# Side-chain changes in a nanobody designed against a DUF1036 protein

## Sequences and site

Target, a DUF1036 domain-containing protein from Actinomycetes: MQLHFRNNYGPRIWVSIMYYDPGCSAYGSPWATRGWWTIDYGGQAYVLNTNNRYAYFYAEAANGAVWAGQYGPIYVPQNAFNLCQNIGQTGARIVGLREVYIPSDVHTVNLT

Starting nanobody (VHH), numbered sequentially rather than by an antibody scheme: EVQLVESGGGLVQAGGSLRLSCVASGIDIRYLMMAWYRQPPGNERDWVATIFGHSIHYADSVKGRFTVSRDNAKNTLYLQMNSLEPEDTATYYCWDQLHNIWGQGTLVTVSS

Modelled complex:
């Protein structure tokens, strides 16, 4: 199943995700975090191929708009990252995640 | 104050069952990535199971024998352990990944 994000909001958006990664079990948990995808207005990013119907995301826009929720939270570094353990890091921010249900082989979250 | 308190450990014969509880206070575990770990005598802590949102995952060594559940009203995480083997002897801990908080542990001893 593929997960995509689309910027139908306007200003540039950055997306981070938390997703099921069984390879991360070697580091204590089968969950990984990854960011950042940069999506300009009208653009779309393919961020994940997964067998798990649930994934989690955070997004922020250049104008200060935020797509956040209650799940997690996770630490997000300023630079691009892909981590099996998401324990507090110097300089990283704490953000709350939204849950996404992936109902089909290809799913697009429309950020508005 | 954030606390995790495990209970339900004890002495059980091989083939038996136990149910462990982890009562959380000061945090709402509904939205957190929570995990069970175990530390066999003289060994490092090993991952057992993780619950996050609607997703539950198990280490291969416990699949089909152990079941994780969460009671959101009681803010309590459970580990149902069936078909126990002597190799399951360990101190069992619950863990809140984000805050890096562990309970005090509960000892499970499985005799042959």
């Amino acid at each position: 199943m593929q997960l995509h994000f689309r910027n139908n909001y306007g200003p540039r958006i950055w997306v981070s995700i938390m997703y099921y990664d069984p390879g991360c079990s070697a580091y204590g948990s089968p969950w990984a975090t990854r960011g950042w995808w940069t999506i300009d207005y009208g653009g779309q990013a393919y961020v994940l191929n997964t067998n798990n119907r649930y994934a989690y995301f955070y997004a922020e826009a250049a104008n200060g708009a935020v797509w956040a929720g209650q799940y997690g939270p996770i630490y997000v570094p300023q630079n691009a990252f892909n981590l099996c353990q998401n324990i507090g890091q110097t300089g990283a921010r704490i953000v709350g995640l939204r849950e996404v249900y992936i109902p089909s082989d290809v799913h697009t979250v429309n950020l508005t | 104050e954030v606390q995790l308190v495990e209970s339900g450990g004890g002495l059980v014969q091989a083939g038996g069952s136990l149910r462990l509880s982890c009562v959380a206070s000061g945090i709402d575990i509904r939205y957190l990535m929570m995990a069970w770990y175990r530390q066999p005598p003289g060994n490092e802590r090993d991952w057992v199971a993780t619950i996050f949102g609607h997703s539950i995952h198990y280490a291969d060594s416990v699949k089909g024998r152990f079941t994780v559940s969460r009671d959101n009203a009681k803010n309590t995480l459970y580990l149902q352990m069936n078909s126990l083997e002597p190799e399951d002897t360990a101190t069992y801990y619950c863990w809140d990944q984000l805050h890096n908080i562990w309970g005090q542990g509960t000892l499970v001893t499985v005799s042959s």

The target site combined strand residues, including Met18, Tyr20, Trp31, Tyr54, Tyr56, Tyr75 and Glu99, with loops carrying Gly28–Pro30, Asn52 and Gln70–Pro73. All structures and binding outcomes were computed, and none was measured. Each variant was made from, and compared with, the current lead, initially the starting nanobody.

## Along the target's Gln70–Tyr75 stretch

The change p.Tyr31Thr replaced a CDR1 tyrosine that lay against target Gln70 and Tyr71, hydrogen-bonded to Gln70 and formed a backbone hydrogen bond with Gly72. Its effect on predicted binding was detrimental. No reliable docked arrangement emerged, perhaps because threonine was too short to cover this loop.

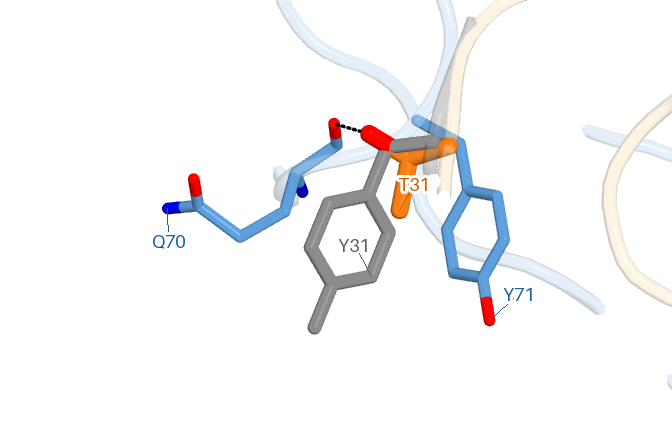
The p.Tyr31Thr change beside target Gln70 and Tyr71, with the old side chain gray, the new one orange and target residues blue. Each close-up shows one of several predicted models, with close polar atoms joined by dashes; the text counts only contacts that most of the models share.

In CDR3, p.Leu98Phe replaced a leucine resting on target Pro73 and Tyr75. Predicted affinity rose sharply, and the variant became the current lead. Phenylalanine kept both contacts and reached target Ile74 and Ile94, while binder Gln97 gained a hydrogen bond to target Ser29. The larger ring probably filled this hydrophobic patch more completely.

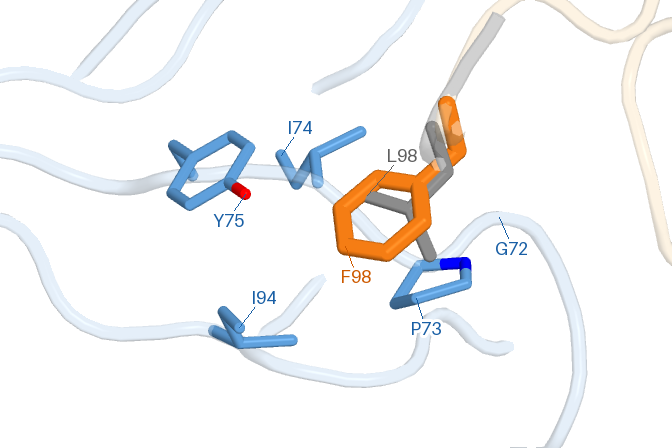
The p.Leu98Phe change with target Pro73, Ile74, Tyr75 and Ile94.

One variant combined p.Tyr31Val, p.His57Tyr and p.Phe98Tyr, altering both positions above and a CDR2 histidine that touched target Tyr20 and hydrogen-bonded to target Asn52. It was predicted to bind much more weakly. The complex could not be modelled confidently, and no single change could be blamed.

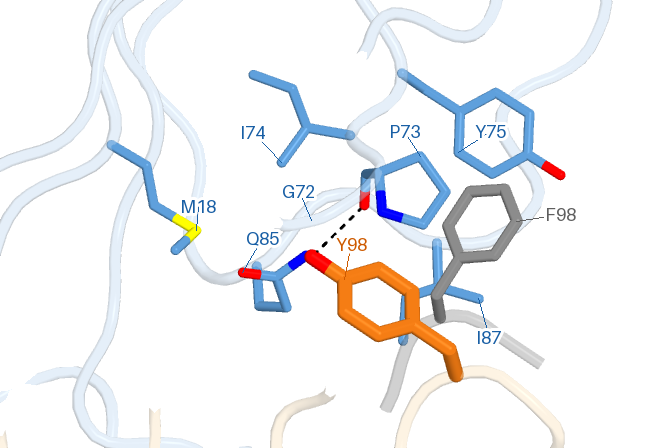
The p.Phe98Tyr change with target Met18, Pro73, Ile74 and Tyr75.

## Around target Trp31 and the flanking loops

The change p.His57Asn shortened that same neighbor of target Tyr20 and Asn52. The modelled effect on binding was unfavorable. Asparagine stayed against Tyr20 but lost both packing and hydrogen bonding with Asn52, which may explain the decline in this setting.

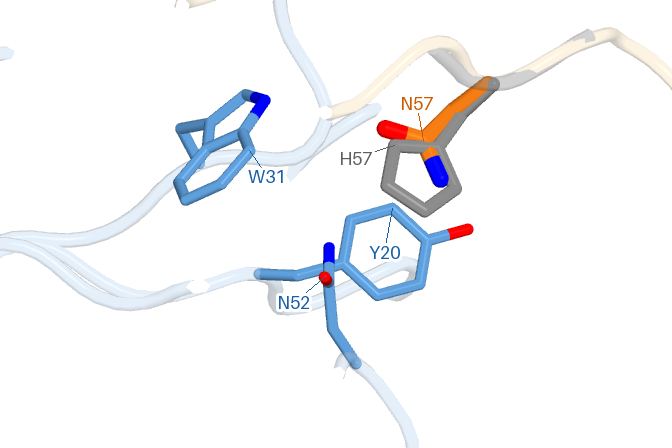
The p.His57Asn change with target Tyr20, Trp31 and Asn52.

At the base of CDR3, p.Trp95Tyr replaced a tryptophan lying on target Ser29. Predicted affinity went down. Tyrosine only grazed target Ile87, and although binder Met33 reached target Gln85, binder His54 lost its backbone hydrogen bond to target Glu99. That distant loss suggested a small shift in how the nanobody sat.

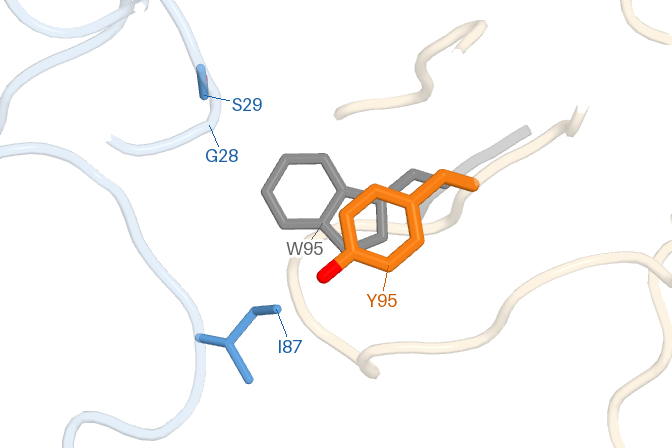
The p.Trp95Tyr change with target Gly28, Ser29 and Ile87.

The p.Tyr31Trp variant enlarged the binder ring facing target Gln70 and Tyr71. It was expected to bind about as well as the current lead and was not retained. Tryptophan preserved the packing and the backbone bond to Gly72 but not the hydrogen bond to Gln70, so covering the loop appeared to matter more than that bond.

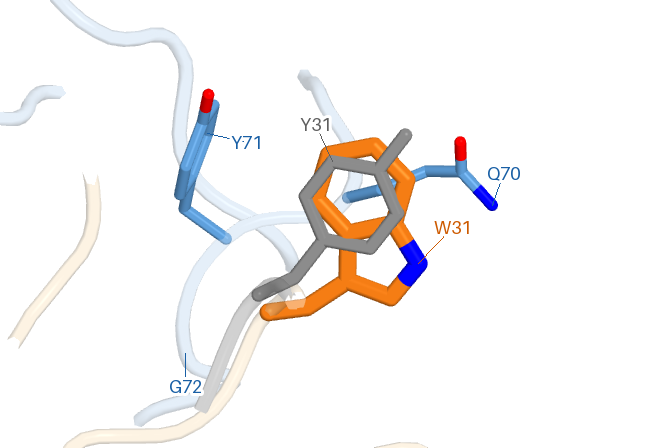
The p.Tyr31Trp change with target Gln70, Tyr71 and Gly72.

The change p.Met33Gly removed a CDR1 side chain that lay against target Met18 and Trp31. Its computed effect on binding was strongly detrimental. Glycine made no persistent contact, and a new contact between binder Trp95 and target Gly28 did not compensate. The change probably left a hydrophobic gap and may have loosened the backbone.

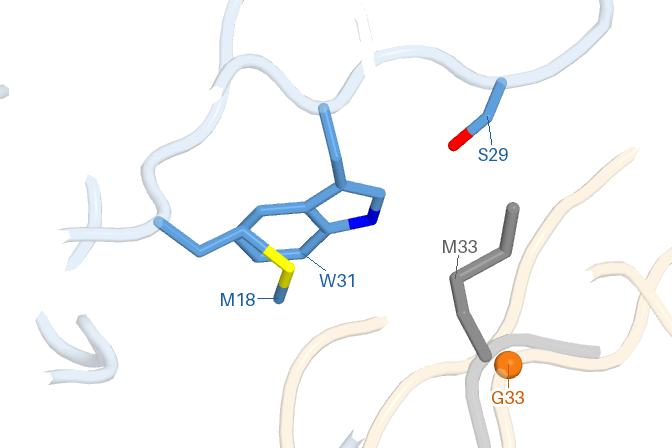
The p.Met33Gly change with target Met18, Ser29 and Trp31.

In CDR2, p.Phe52Thr replaced a ring lodged among target Met18, Trp31, Tyr56, Tyr71 and Gly72, at a position whose backbone hydrogen-bonded to Tyr56. Predicted affinity fell steeply. No dependable binding mode was found, consistent with a small polar side chain failing to fill a largely aromatic pocket.

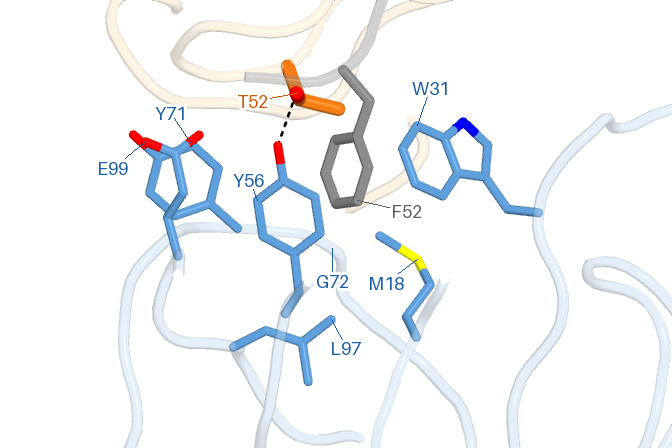
The p.Phe52Thr change with target Met18, Trp31, Tyr56 and Tyr71.

## The CDR2 and CDR3 surfaces

Another variant joined p.His57Asp, p.Trp95Tyr and p.Phe98Trp, whose original residues touched target Tyr20 and Asn52, Ser29, and the Pro73–Tyr75 and Ile94 patch, respectively. It was predicted to bind less well. Binder Asp57 hydrogen-bonded to target Tyr20 but left Asn52, and binder Tyr95 had no lasting contact. Binder Trp98 kept target Pro73 but traded the rest of its patch for Met18, Gly72 and Gln85, while binder Tyr37 lost its hold on target Gly28. The tryptophan may have been too bulky, but p.Trp95Tyr had already been unfavorable alone.

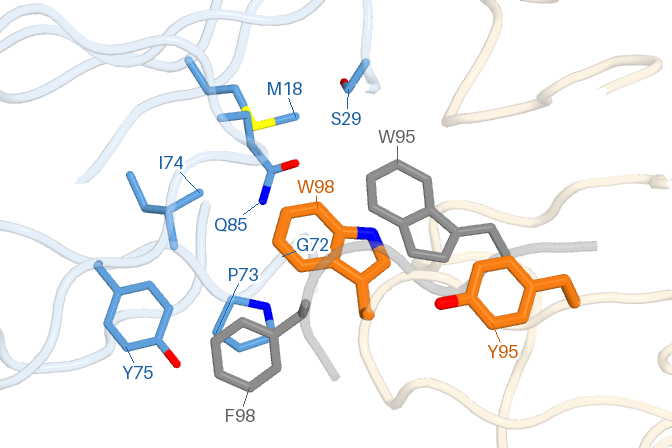
The p.Phe98Trp and p.Trp95Tyr changes with target Met18, Ser29, Pro73, Tyr75 and Gln85.

The change p.Phe52Leu put an aliphatic side chain in the pocket lined by target Met18, Trp31, Tyr56 and Tyr71. Its effect on predicted binding was favorable, and the variant became the current lead. Leucine kept those contacts and the backbone bond, while binder Met33 took over the contact with target Gly72. Binder Thr50 gained packing and a hydrogen bond with target Trp31, although binder Tyr37 and Ser55 lost some packing. The pocket apparently needed hydrophobic bulk more than aromaticity.

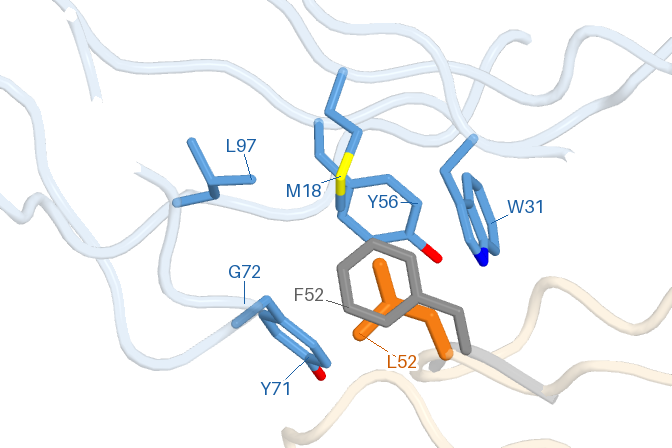
The p.Phe52Leu change with target Met18, Trp31, Tyr56 and Tyr71.

The change p.Trp95Leu replaced a tryptophan that now only brushed target Gly28. Predicted affinity stayed about the same, and the lead was kept. Leucine made no stable contact, and binder Gln97 moved its hydrogen bond from target Ser29 to the Gly28 backbone. Position 95 seemed to contribute little directly in this lead, and the contacts did not fully explain why tyrosine had fared worse earlier.

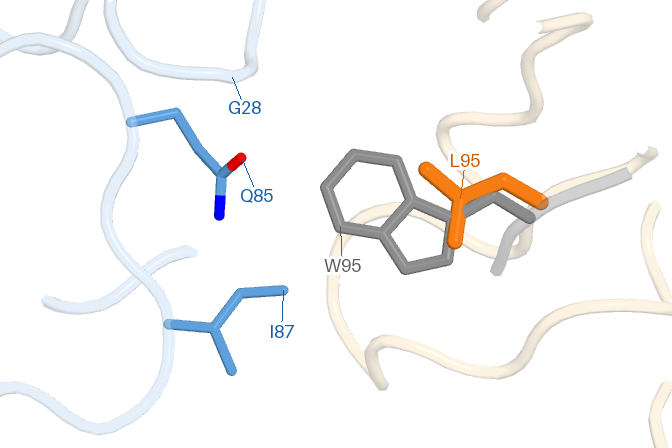
The p.Trp95Leu change with target Gly28, Gln85 and Ile87.

The p.Phe98Ser variant lacked the ring covering target Pro73, Ile74, Tyr75 and Ile94. It was expected to bind far more weakly. Serine hydrogen-bonded to the target Gly72 backbone but lost all that packing, and one polar bond was presumably a poor exchange for buried hydrophobic surface.

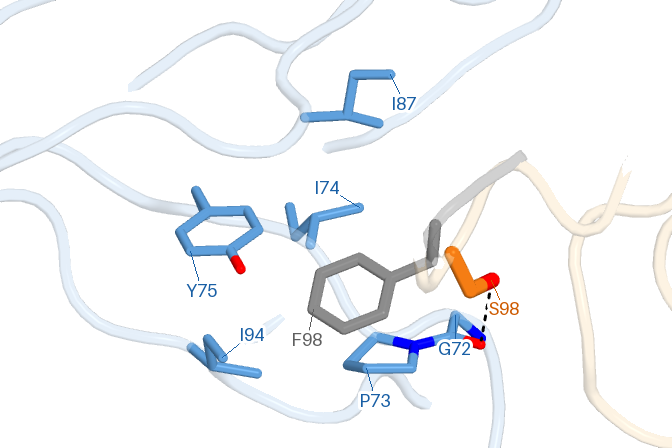
The p.Phe98Ser change with target Gly72, Pro73, Tyr75 and Ile94.

The change p.Ser55Ile enlarged a CDR2 residue touching target Tyr56. The modelled effect on binding was severely detrimental. Isoleucine added contacts with target Trp31, Asn52 and Tyr54, but binder His54 lost its packing and backbone bond with target Glu99, and binder His57 slipped off Asn52. The branched side chain probably pushed its neighbors out of place.

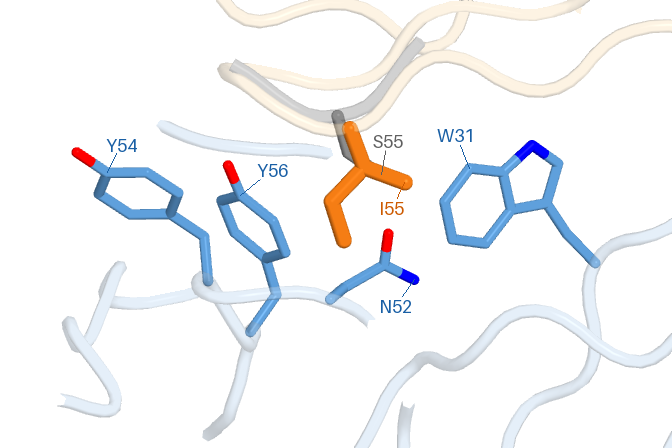
The p.Ser55Ile change with target Trp31, Asn52, Tyr54 and Tyr56.

## Across the paratope

The changes p.Tyr31Gln, p.Ser55Asn and p.Phe98Met together altered the binder's contacts with target Gln70–Gly72, Tyr56 and the Pro73 patch, respectively. Predicted affinity dropped markedly. The placement of the nanobody became uncertain, possibly because two aromatic anchors were removed at once, though the changes could not be separated.

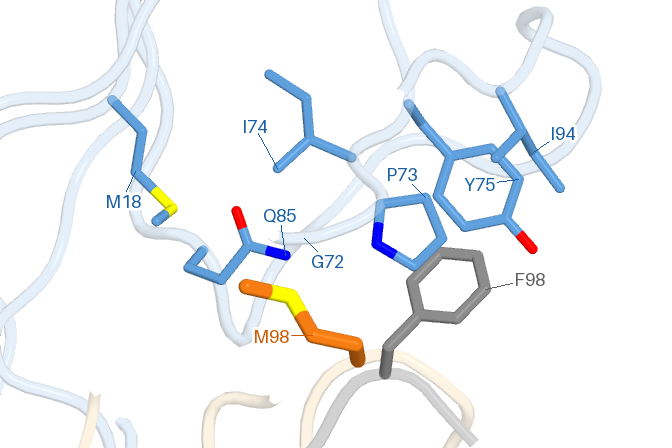
The p.Phe98Met change with target Pro73, Ile74, Tyr75 and Ile94.

A CDR2 variant combined p.Leu52Phe, p.Ile56Leu and p.His57Asn. Binder Leu52 had filled the aromatic pocket, Ile56 had no regular target contact, and His57 had touched target Tyr20, Trp31 and Asn52. The variant was predicted to bind better and became the current lead. Binder Phe52 regained target Gly72, Asn57 touched Tyr20 and this time hydrogen-bonded to Asn52, and binder Ser55 moved from target Tyr56 to Trp31 and Tyr54. Only Leu56 distinguished this sequence from the earlier, unfavorable p.His57Asn variant. It too stayed clear of the target, so it may have acted through the shape of the loop.

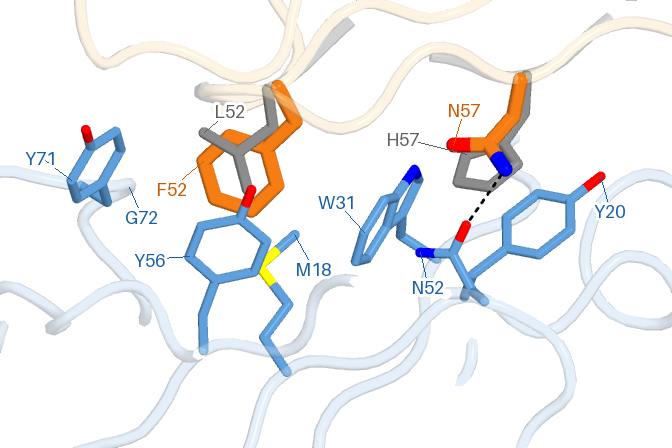
The p.Leu52Phe and p.His57Asn changes with target Tyr20, Trp31, Asn52, Tyr56 and Tyr71.

The changes p.Tyr31Leu, p.Gln97Tyr and p.Phe98Tyr were made together. Binder Tyr31 had held target Gln70–Gly72, Gln97 had skimmed Met18 and Asn86, and Phe98 had covered Pro73, Tyr75 and Ile94. The effect on predicted binding was detrimental. Binder Leu31 lost only the hydrogen bond to target Gln70, Tyr97 settled against Met18 and Ser29, and Tyr98 kept the phenylalanine's contacts. Since binder Trp31 had lost the same bond harmlessly, the contacts offered no clear explanation.

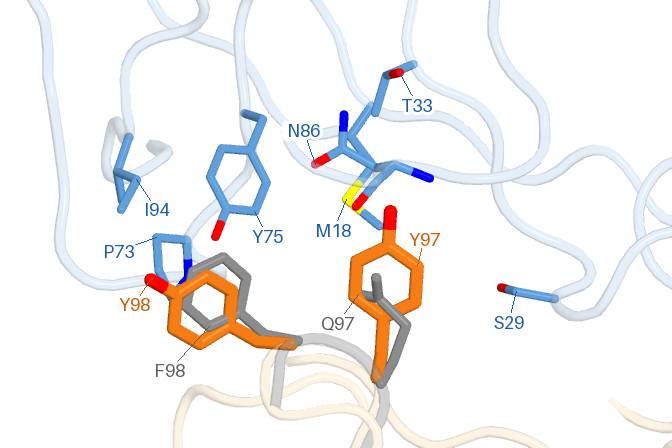
The p.Phe98Tyr and p.Gln97Tyr changes with target Met18, Ser29, Pro73, Tyr75 and Ile94.

The change p.Thr50Met lengthened a CDR2 residue that rested on target Pro30 and Trp31 and hydrogen-bonded to the latter. Predicted affinity decreased greatly. Methionine kept only Pro30, binder Trp47 lost target Tyr20 and Pro30, and binder Phe52 lost its backbone bond to target Tyr56. The longer side chain likely wedged the surfaces apart while forfeiting the hydroxyl's bond.

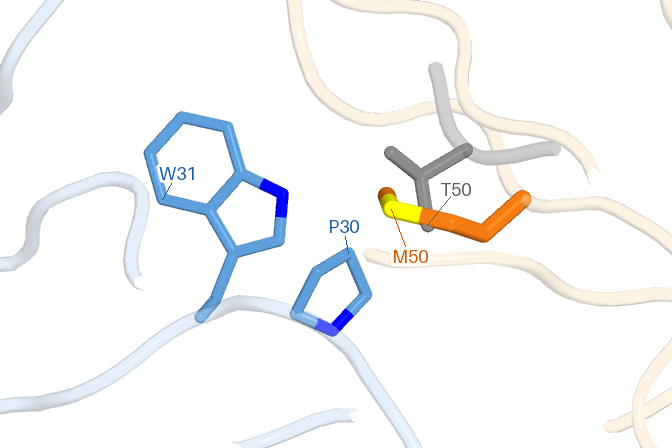
The p.Thr50Met change with target Pro30 and Trp31.

## The whole interface

The best design carried p.Ile56Leu, p.His57Asn and p.Leu98Phe, with position 52 back at phenylalanine. Its interface was confidently modelled, and it was predicted to bind far better than the starting nanobody.

Final sequence: EVQLVESGGGLVQAGGSLRLSCVASGIDIRYLMMAWYRQPPGNERDWVATIFGHSLNYADSVKGRFTVSRDNAKNTLYLQMNSLEPEDTATYYCWDQFHNIWGQGTLVTVSS

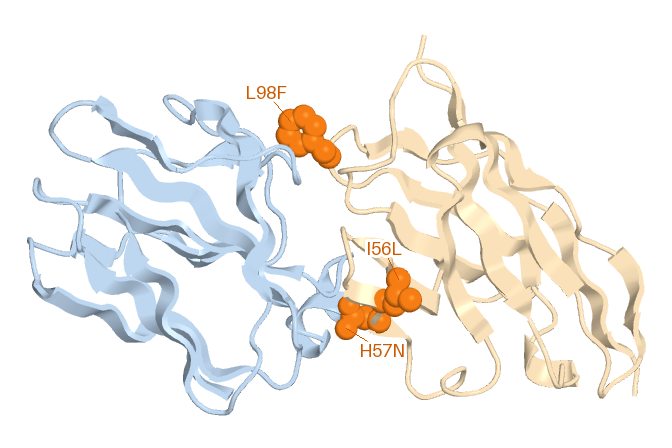
The final complex, with the target pale blue, the binder pale orange and side chains differing from the start as orange spheres.

The predictions favored hydrophobic anchors at four binder positions: phenylalanine at 98 over target Pro73, Tyr75 and Ile94, phenylalanine or leucine at 52 in the aromatic pocket, methionine at 33 against target Trp31, and tyrosine or tryptophan at 31 along the Gln70 loop. Between and beside these, they favored compact polar residues: binder Thr50 bonded to target Trp31, and binder Ser55 and Asn57 bonded to target Asn52, with Asn57 favored only alongside Leu56. Binder His54 kept its bonds to target Glu99, and framework Tyr37 and Trp47 held the Gly28–Pro30 loop.

The predictions argued against very small or small polar residues at the anchors, tyrosine at binder position 95, and larger hydrophobic side chains at 50 or 55, where added bulk came at the expense of neighboring contacts.